# Shaping a minibinder for Cmr5

The target is Cmr5, a bacterial protein of the type III-B CRISPR system. Its site mixes greasy side chains with charged groups and exposed backbone, so a binder must cover nonpolar surface while replacing the hydrogen bonds that polar groups make with water.

Target sequence: MKNIDLACAECGNKLAEIEGLEASLVNETLAVLLEQGLYSMFLFLESRGSIRKDPAKKMGQNIFSFLKDQISDIGTEDNALNSIRKNFQNDPAKLFWGKDITEKALVYARYHIRAKVKDKKNELESP

Starting minibinder sequence: SILTLPELFAKVNAEVDSGEFDPEAFERLYREVQEAARRTPASPEEQIQYMFLLEIARAPALVA

Computed backbone of the complex, before any changes:
């Protein structure tokens, strides 16, 4: 049985490897999740335009795939918005759990991105 | 006149499933869910369900 904290950390690392993903988008995504909820987070990601469209889409896809791995009865819908709406409405525990593990994954992603920036800064400032 | 949680979900789901995303219809649904949540004693699980309904009903305004 896989440890859920390890699974969140692995998801976070995978998110941090998305090409073009910056810490600002991760921070905004986390803020939407915490202030507005899991459904709103996926909607926020699907509504990004400009240079953020591809990283936001990949974030949403990876997070939804992660949720499908951790929540076995998430339904058969192709998109996260329909899946969450239709399959979480009568299961508050599932909704709470999904929000909690998504938050952890995003926090890990932020740590990984910050570590990469710090490594580059240390290389430039090394004696 | 206060709708139950299953009735509120049914109304919100029908509006989402319609695909029209009429802002005025969603605003009315949002207020209806707010009123039901305000007037109905709710367990912690039911509070999560009310908040989820509000989240879905508010969604069109978030992307506007």
């Amino acid at each position: 049985m896989k440890n859920i904290d390890l699974a969140c950390a692995e998801c976070g690392n995978k998110l941090a490897e998305i090409e073009g993903l910056e810490a600002s988008l991760v921070n905004e995504t986390l803020a939407v999740l915490l202030e507005q909820g899991l459904y709103s987070m996926f909607l926020f990601l699907e509504s990004r335009g400009s240079i953020r469209k591809d990283p936001a889409k990949k974030m949403g896809q990876n997070i939804f795939s992660f949720l499908k791995d951790q929540i076995s009865d998430i339904g058969t819908e192709d998109n996260a918005l329909n899946s969450i709406r239709k399959n979480f409405q009568n299961d508050p525990a599932k909704l709470f759990w999904g929000k909690d593990i998504t938050e952890k994954a995003l926090v890990y992603a932020r740590y990984h991105i910050r570590a990469k920036v710090k490594d580059k800064k240390n290389e430039l400032e090394s004696p | 006149s206060i709708l139950t949680l299953p009735e509120l979900f049914a109304k919100v789901n029908a509006e989402v499933d319609s695909g029209e995303f009429d802002p005025e219809a969603f605003e009315r649904l949002y207020r209806e869910v707010q009123e039901a949540a305000r007037r109905t004693p709710a367990s912690p699980e039911e509070q999560i369900q009310y908040m989820f309904l509000l989240e879905i009903a508010r969604a069109p305004a978030l992307v506007a």

All structures and binding effects here are computed, and none is measured. Each candidate is made from the current lead, the best design so far, and compared with it. Substitutions always refer to the binder.

## 1. E55Y

Binder E55, in helix 3, lies against target Q36 and G37 and hydrogen bonds to the backbone of L38, Y39 and S40, as well as the S40 side chain. Does E55Y help or hurt?

It hurts predicted binding badly, and no reliable pose emerges. The carboxylate probably caps the exposed backbone NH groups at the start of a target helix, which a bulky, neutral tyrosine cannot do well.

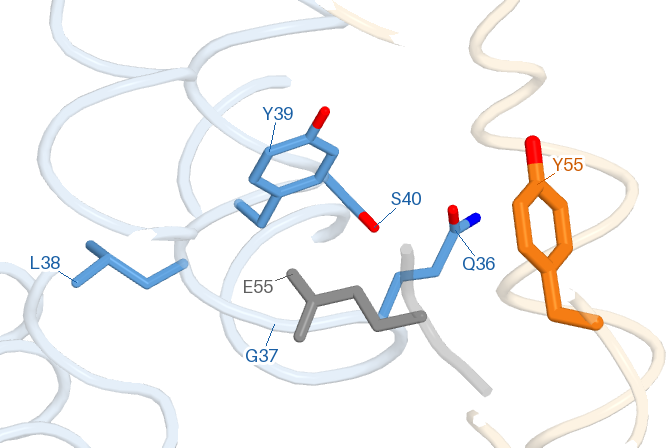
E55Y is overlaid on the earlier pose near target Q36 to S40, with the old side chain gray, the new one orange and target residues blue. Throughout, dashed lines are the polar contacts of just the one model drawn; the text counts only contacts that most of the models share.

## 2. I48A

Binder I48, in helix 3, rests on target P92. Is binding worse or better with I48A?

Better, by prediction, and this candidate becomes the current lead. A48 keeps P92 and also reaches target F96. A methyl group may let the helix settle closer to this nonpolar patch than branched isoleucine does.

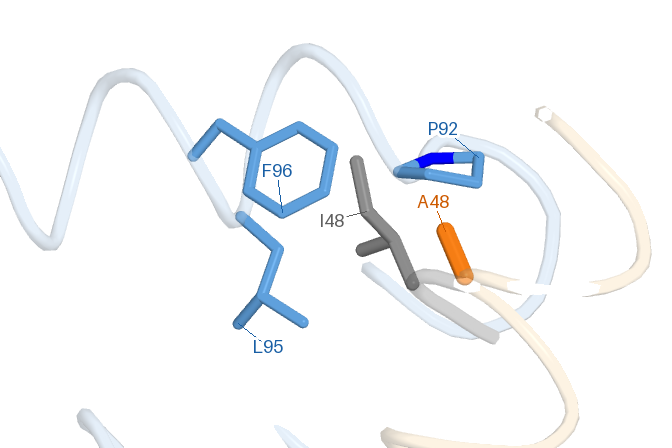
I48A is shown with target P92, L95 and F96.

## 3. N13M/D17E/R58K

In helix 1, binder N13 hydrogen bonds to target R85 and Q89, and D17 forms a salt bridge with R85. Binder R58, in helix 3, has no stable contact. Is N13M/D17E/R58K a stronger binder?

No, it is predicted to be far weaker, with no dependable pose. Methionine cannot reproduce the amide's hydrogen bonds, and the longer glutamate may misplace the charge, but the three effects cannot be separated.

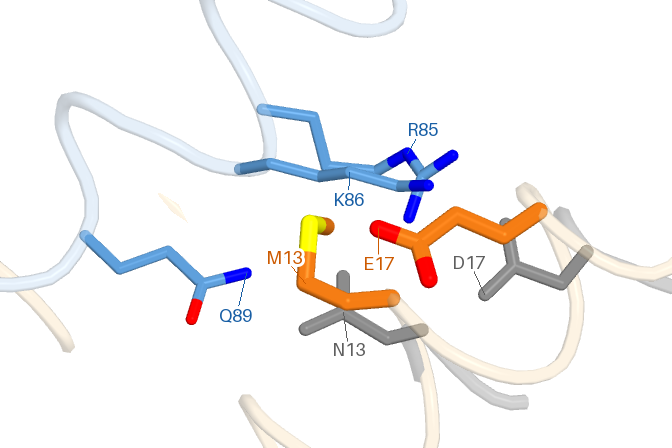
N13M and D17E are overlaid on the earlier pose beside target R85, K86 and Q89.

## 4. F9Y/L62A

Binder F9, in helix 1, leans on target Q89, while L62, late in helix 3, has no persistent contact in this lead. Would dropping F9Y/L62A from the panel mean missing a better binder?

No, predicted binding declines. Y9 adds a hydrogen bond to the Q89 backbone and A62 grazes target Q36, but binder N13 stops packing against R85. The new bond evidently does not ensure a gain, and either substitution could be responsible.

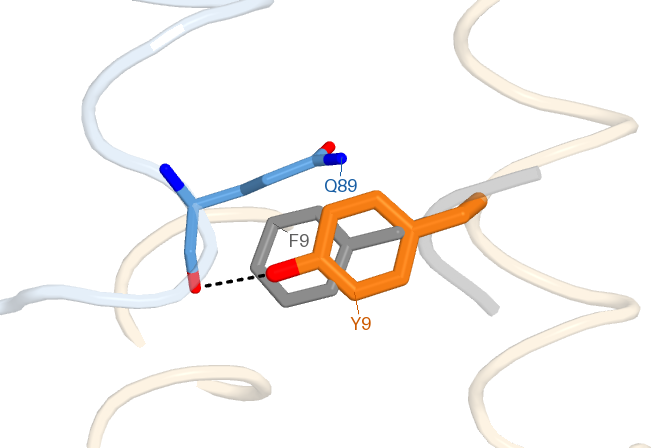
F9Y is shown beside target Q89.

## 5. F26L/E45K

Binder F26, in helix 2, makes no regular contact with the target, and E45, in helix 3, lies against target P92. What is the net effect of F26L/E45K?

A net gain in modelled binding, making this the current lead. K45 retains P92 and hydrogen bonds to the backbone of target N90, while L26 stays out of the interface. Lysine can donate to a carbonyl where glutamate cannot, a plausible explanation, although L26 may contribute indirectly.

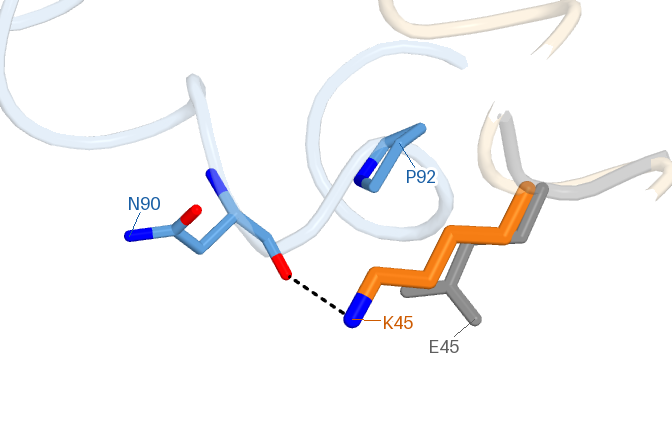
E45K is shown with target N90 and P92.

## 6. A61L

Binder A61, near the end of helix 3, has no lasting target contact. Does A61L enhance binding?

No, it reduces predicted binding. L61 finds no partner on the target either, so the contacts leave this loss unexplained.

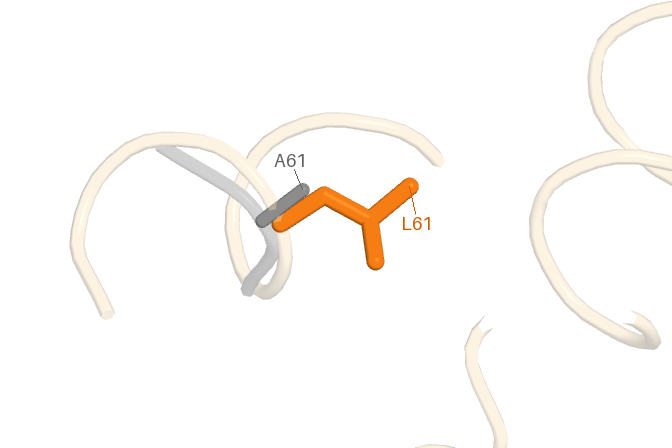
A61L is shown with no target residue close enough to draw.

## 7. F52W/I56W/L62H

Along helix 3, binder F52 nestles among target I84, R85, F88, Q89 and L95. Binder I56 meets target Y39 and R85, and L62 now touches Q36. Does F52W/I56W/L62H help or hurt?

It hurts severely in the prediction, leaving no trustworthy pose. Two tryptophans a helical turn apart may overfill the central interface, though H62 could share the blame.

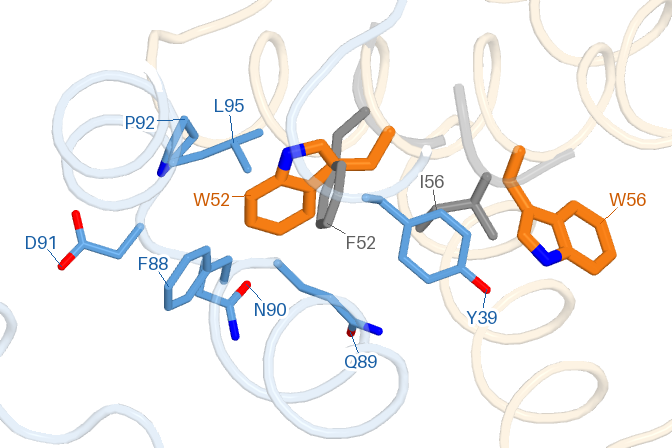
F52W and I56W are overlaid on the earlier pose near target Y39, F88, Q89, P92 and L95.

## 8. E55S/A59G/L62I

Binder E55 holds the target backbone from L38 to S40, A59 sits against Y39 and S40, and L62 touches Q36. Is binding worse or better with E55S/A59G/L62I?

Much worse, as modelled, and the pose becomes uncertain. Serine is probably too short to replace the glutamate's bonds, while glycine removes a packing methyl and tends to loosen helices. No single cause is isolated.

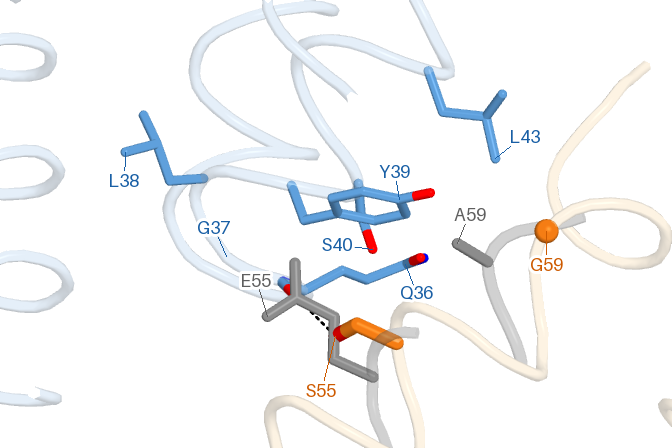
E55S and A59G are shown with target Q36 to S40 and L43.

## 9. N13T

Binder N13 packs against target R85 and hydrogen bonds to both R85 and Q89. Is N13T a stronger binder?

No, it is expected to be weaker. T13 only brushes R85, and both hydrogen bonds disappear. Binder Q49 gains a hydrogen bond to target N90, but F52 loses contact with R85. Threonine, though polar, seems too short to bridge the two partners.

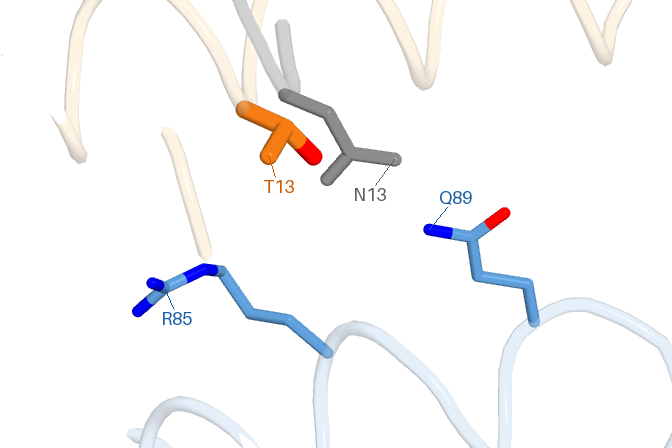
N13T is shown with target R85 and Q89.

## 10. E20K/A37M/A64Q

Binder E20 is in a loop, A37 in helix 2 and A64 at the chain's end, and none touches the target consistently. Would dropping E20K/A37M/A64Q mean missing a better binder?

Yes, it is predicted to bind better and becomes the current lead. Q64 skims target S47 and R48, K20 and M37 make no stable contact, and binder Q49 stops packing on P92. These small contact shifts do not explain the gain or show which substitution supplies it.

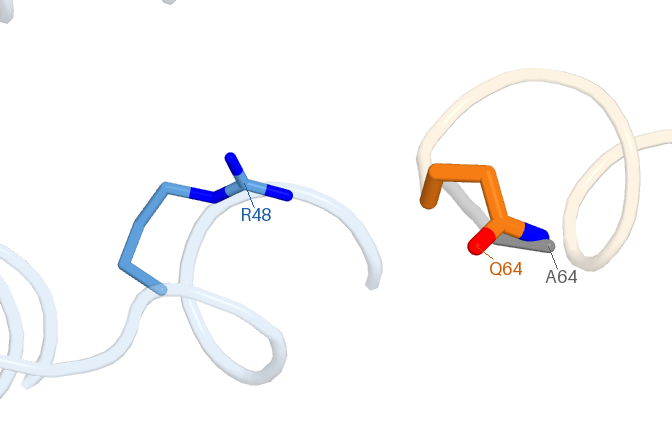
A64Q is shown beside target R48.

## 11. V16L/E24D/L62A

Binder V16, in helix 1, rests against target R85, and L62 against Q36. Binder E24, in helix 2, has no regular contact. What is the net effect of V16L/E24D/L62A?

A large net loss in computed binding, with no reliable pose. L62A still allowed a pose in candidate 4, so crowding of R85 by the larger L16 is a suspect, though unproven.

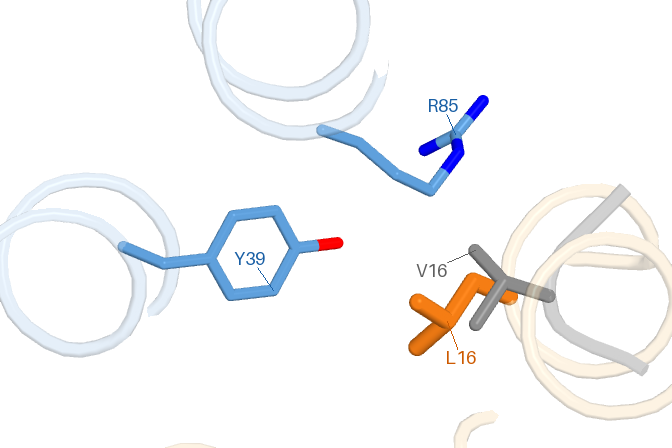
V16L is shown with target Y39 and R85.

## 12. K45N/I56M

Binder K45 contacts target P92 and bonds to the N90 backbone, while I56 packs against Y39 and R85. Does K45N/I56M enhance binding?

No, it sharply reduces predicted binding. N45 keeps P92 but loses the hydrogen bond, M56 keeps both neighbours, and binder D17 loses a salt bridge to target K86. Asparagine may lack the reach, and flexible methionine may fit less snugly, but their shares are unknown.

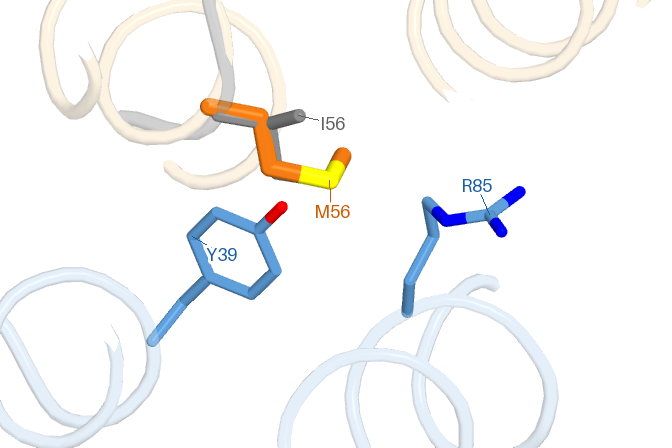
I56M is shown with target Y39 and R85.

## 13. E55L/V63L

Binder E55 bonds to target L38, Y39 and S40. Near the end of helix 3, binder V63 packs against target S40, L43 and F44, and its backbone hydrogen bonds to R48. Does E55L/V63L help or hurt?

It hurts predicted binding greatly, and no convincing pose remains. Leucine offers no side-chain acceptor at 55, consistent with the earlier losses there, so the effect of V63L alone stays unclear.

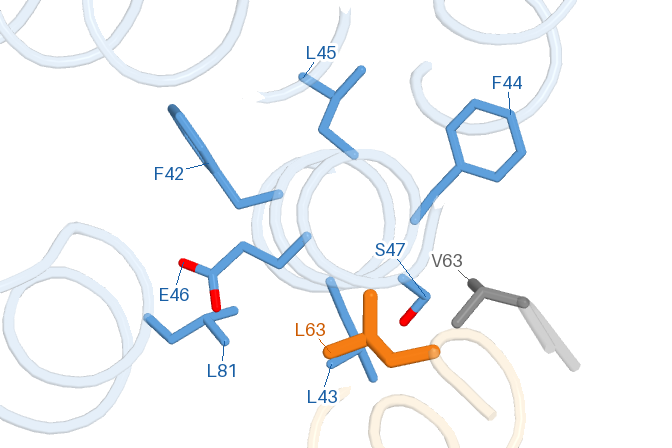
V63L is overlaid on the earlier pose near target L43, F44 and S47.

## 14. I56V/L62V

Binder I56 lies against target Y39 and R85, and L62 against Q36. Is binding worse or better with I56V/L62V?

Far worse, by prediction, with no settled pose. Each substitution removes just one carbon, which may leave gaps, and valine is also a poorer helix former. Either position could matter.

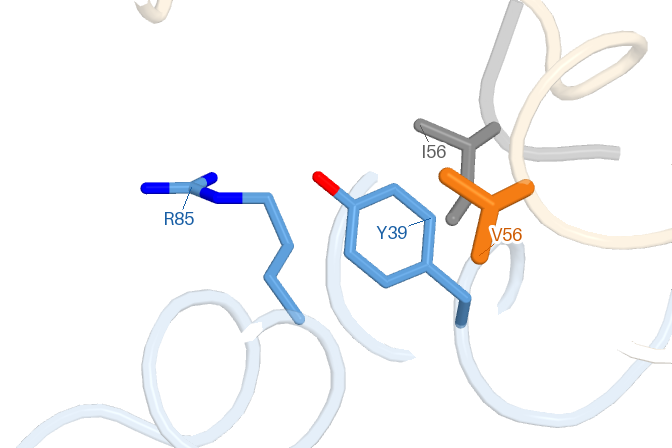
I56V is shown with target Y39 and R85.

## 15. K45N/F52E

Binder K45 bonds to the target N90 backbone, and F52 fills the pocket lined by I84, F88 and L95. Is K45N/F52E a stronger binder?

No, it is modelled as much weaker and lacks a dependable pose. Burying a charge in a largely greasy pocket is probably costly, but K45N also appears in the heavy loss of candidate 12.

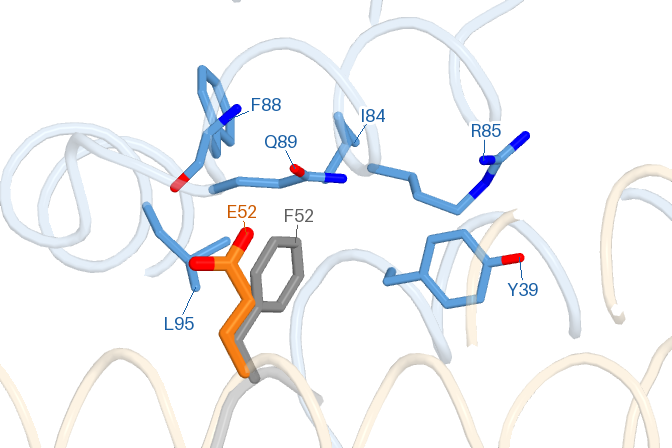
F52E is overlaid on the earlier pose among target Y39, I84, R85, F88, Q89 and L95.

## 16. F9P/F52W/A59L

Binder F9 touches target Q89, F52 occupies the pocket beside F88, and A59 sits close to Y39 and S40. Would dropping F9P/F52W/A59L mean missing a better binder?

No, predicted binding falls steeply and no credible pose is found. Proline may disrupt helix 1, while tryptophan and leucine may crowd their sites. Any of these could suffice.

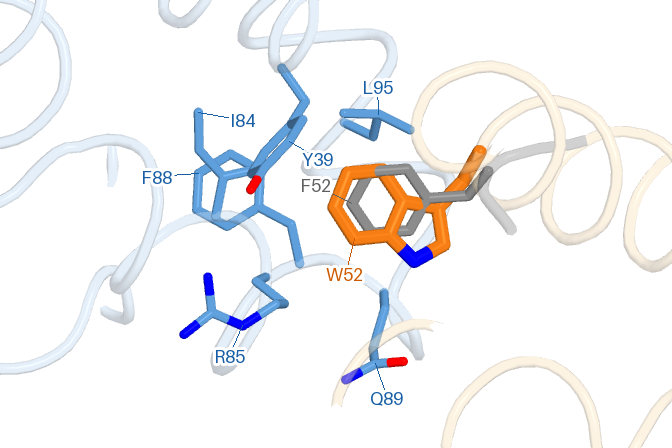
F52W is shown with target Y39, I84, R85, F88, Q89 and L95.

## What the target asks of a binder

The best design is candidate 10, carrying E20K/F26L/A37M/E45K/I48A/A64Q. It has a confidently modelled interface and is predicted to bind far better than the starting design.

Final sequence: SILTLPELFAKVNAEVDSGKFDPEALERLYREVQEAMRRTPASPKEQAQYMFLLEIARAPALVQ

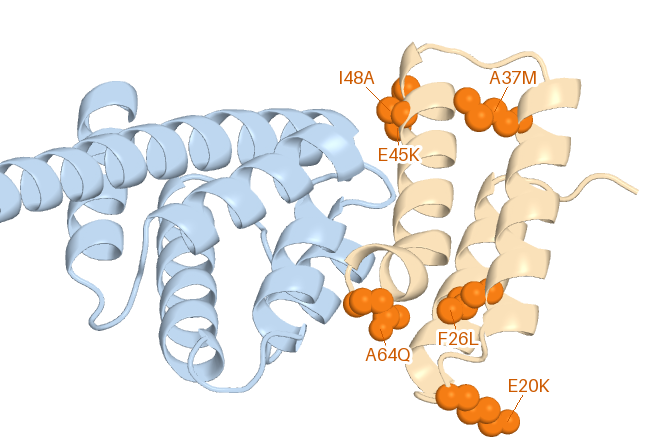
The final complex shows the target in pale blue, the binder in pale orange and the side chains changed from the start as orange spheres.

The predictions favor a helix 3 that offers glutamate at 55 to the target's L38 to S40 backbone and phenylalanine at 52 to the pocket around F88. Beside target P92, they favor small alanine at 48 and probably lysine at 45, which reaches the N90 backbone. From helix 1, asparagine at 13 bridges target R85 and Q89, and aspartate at 17 pairs with R85 and K86.

Binder F9, V16, I56, A59, L62 and V63 supply nonpolar packing and appear worth keeping, although these positions, like 17 and 52, change only in combinations. The predictions argue against removing the carboxylate at 55, shortening the side chain at 13 or placing leucine at 61 and, less certainly, against adding bulk or charge at 52.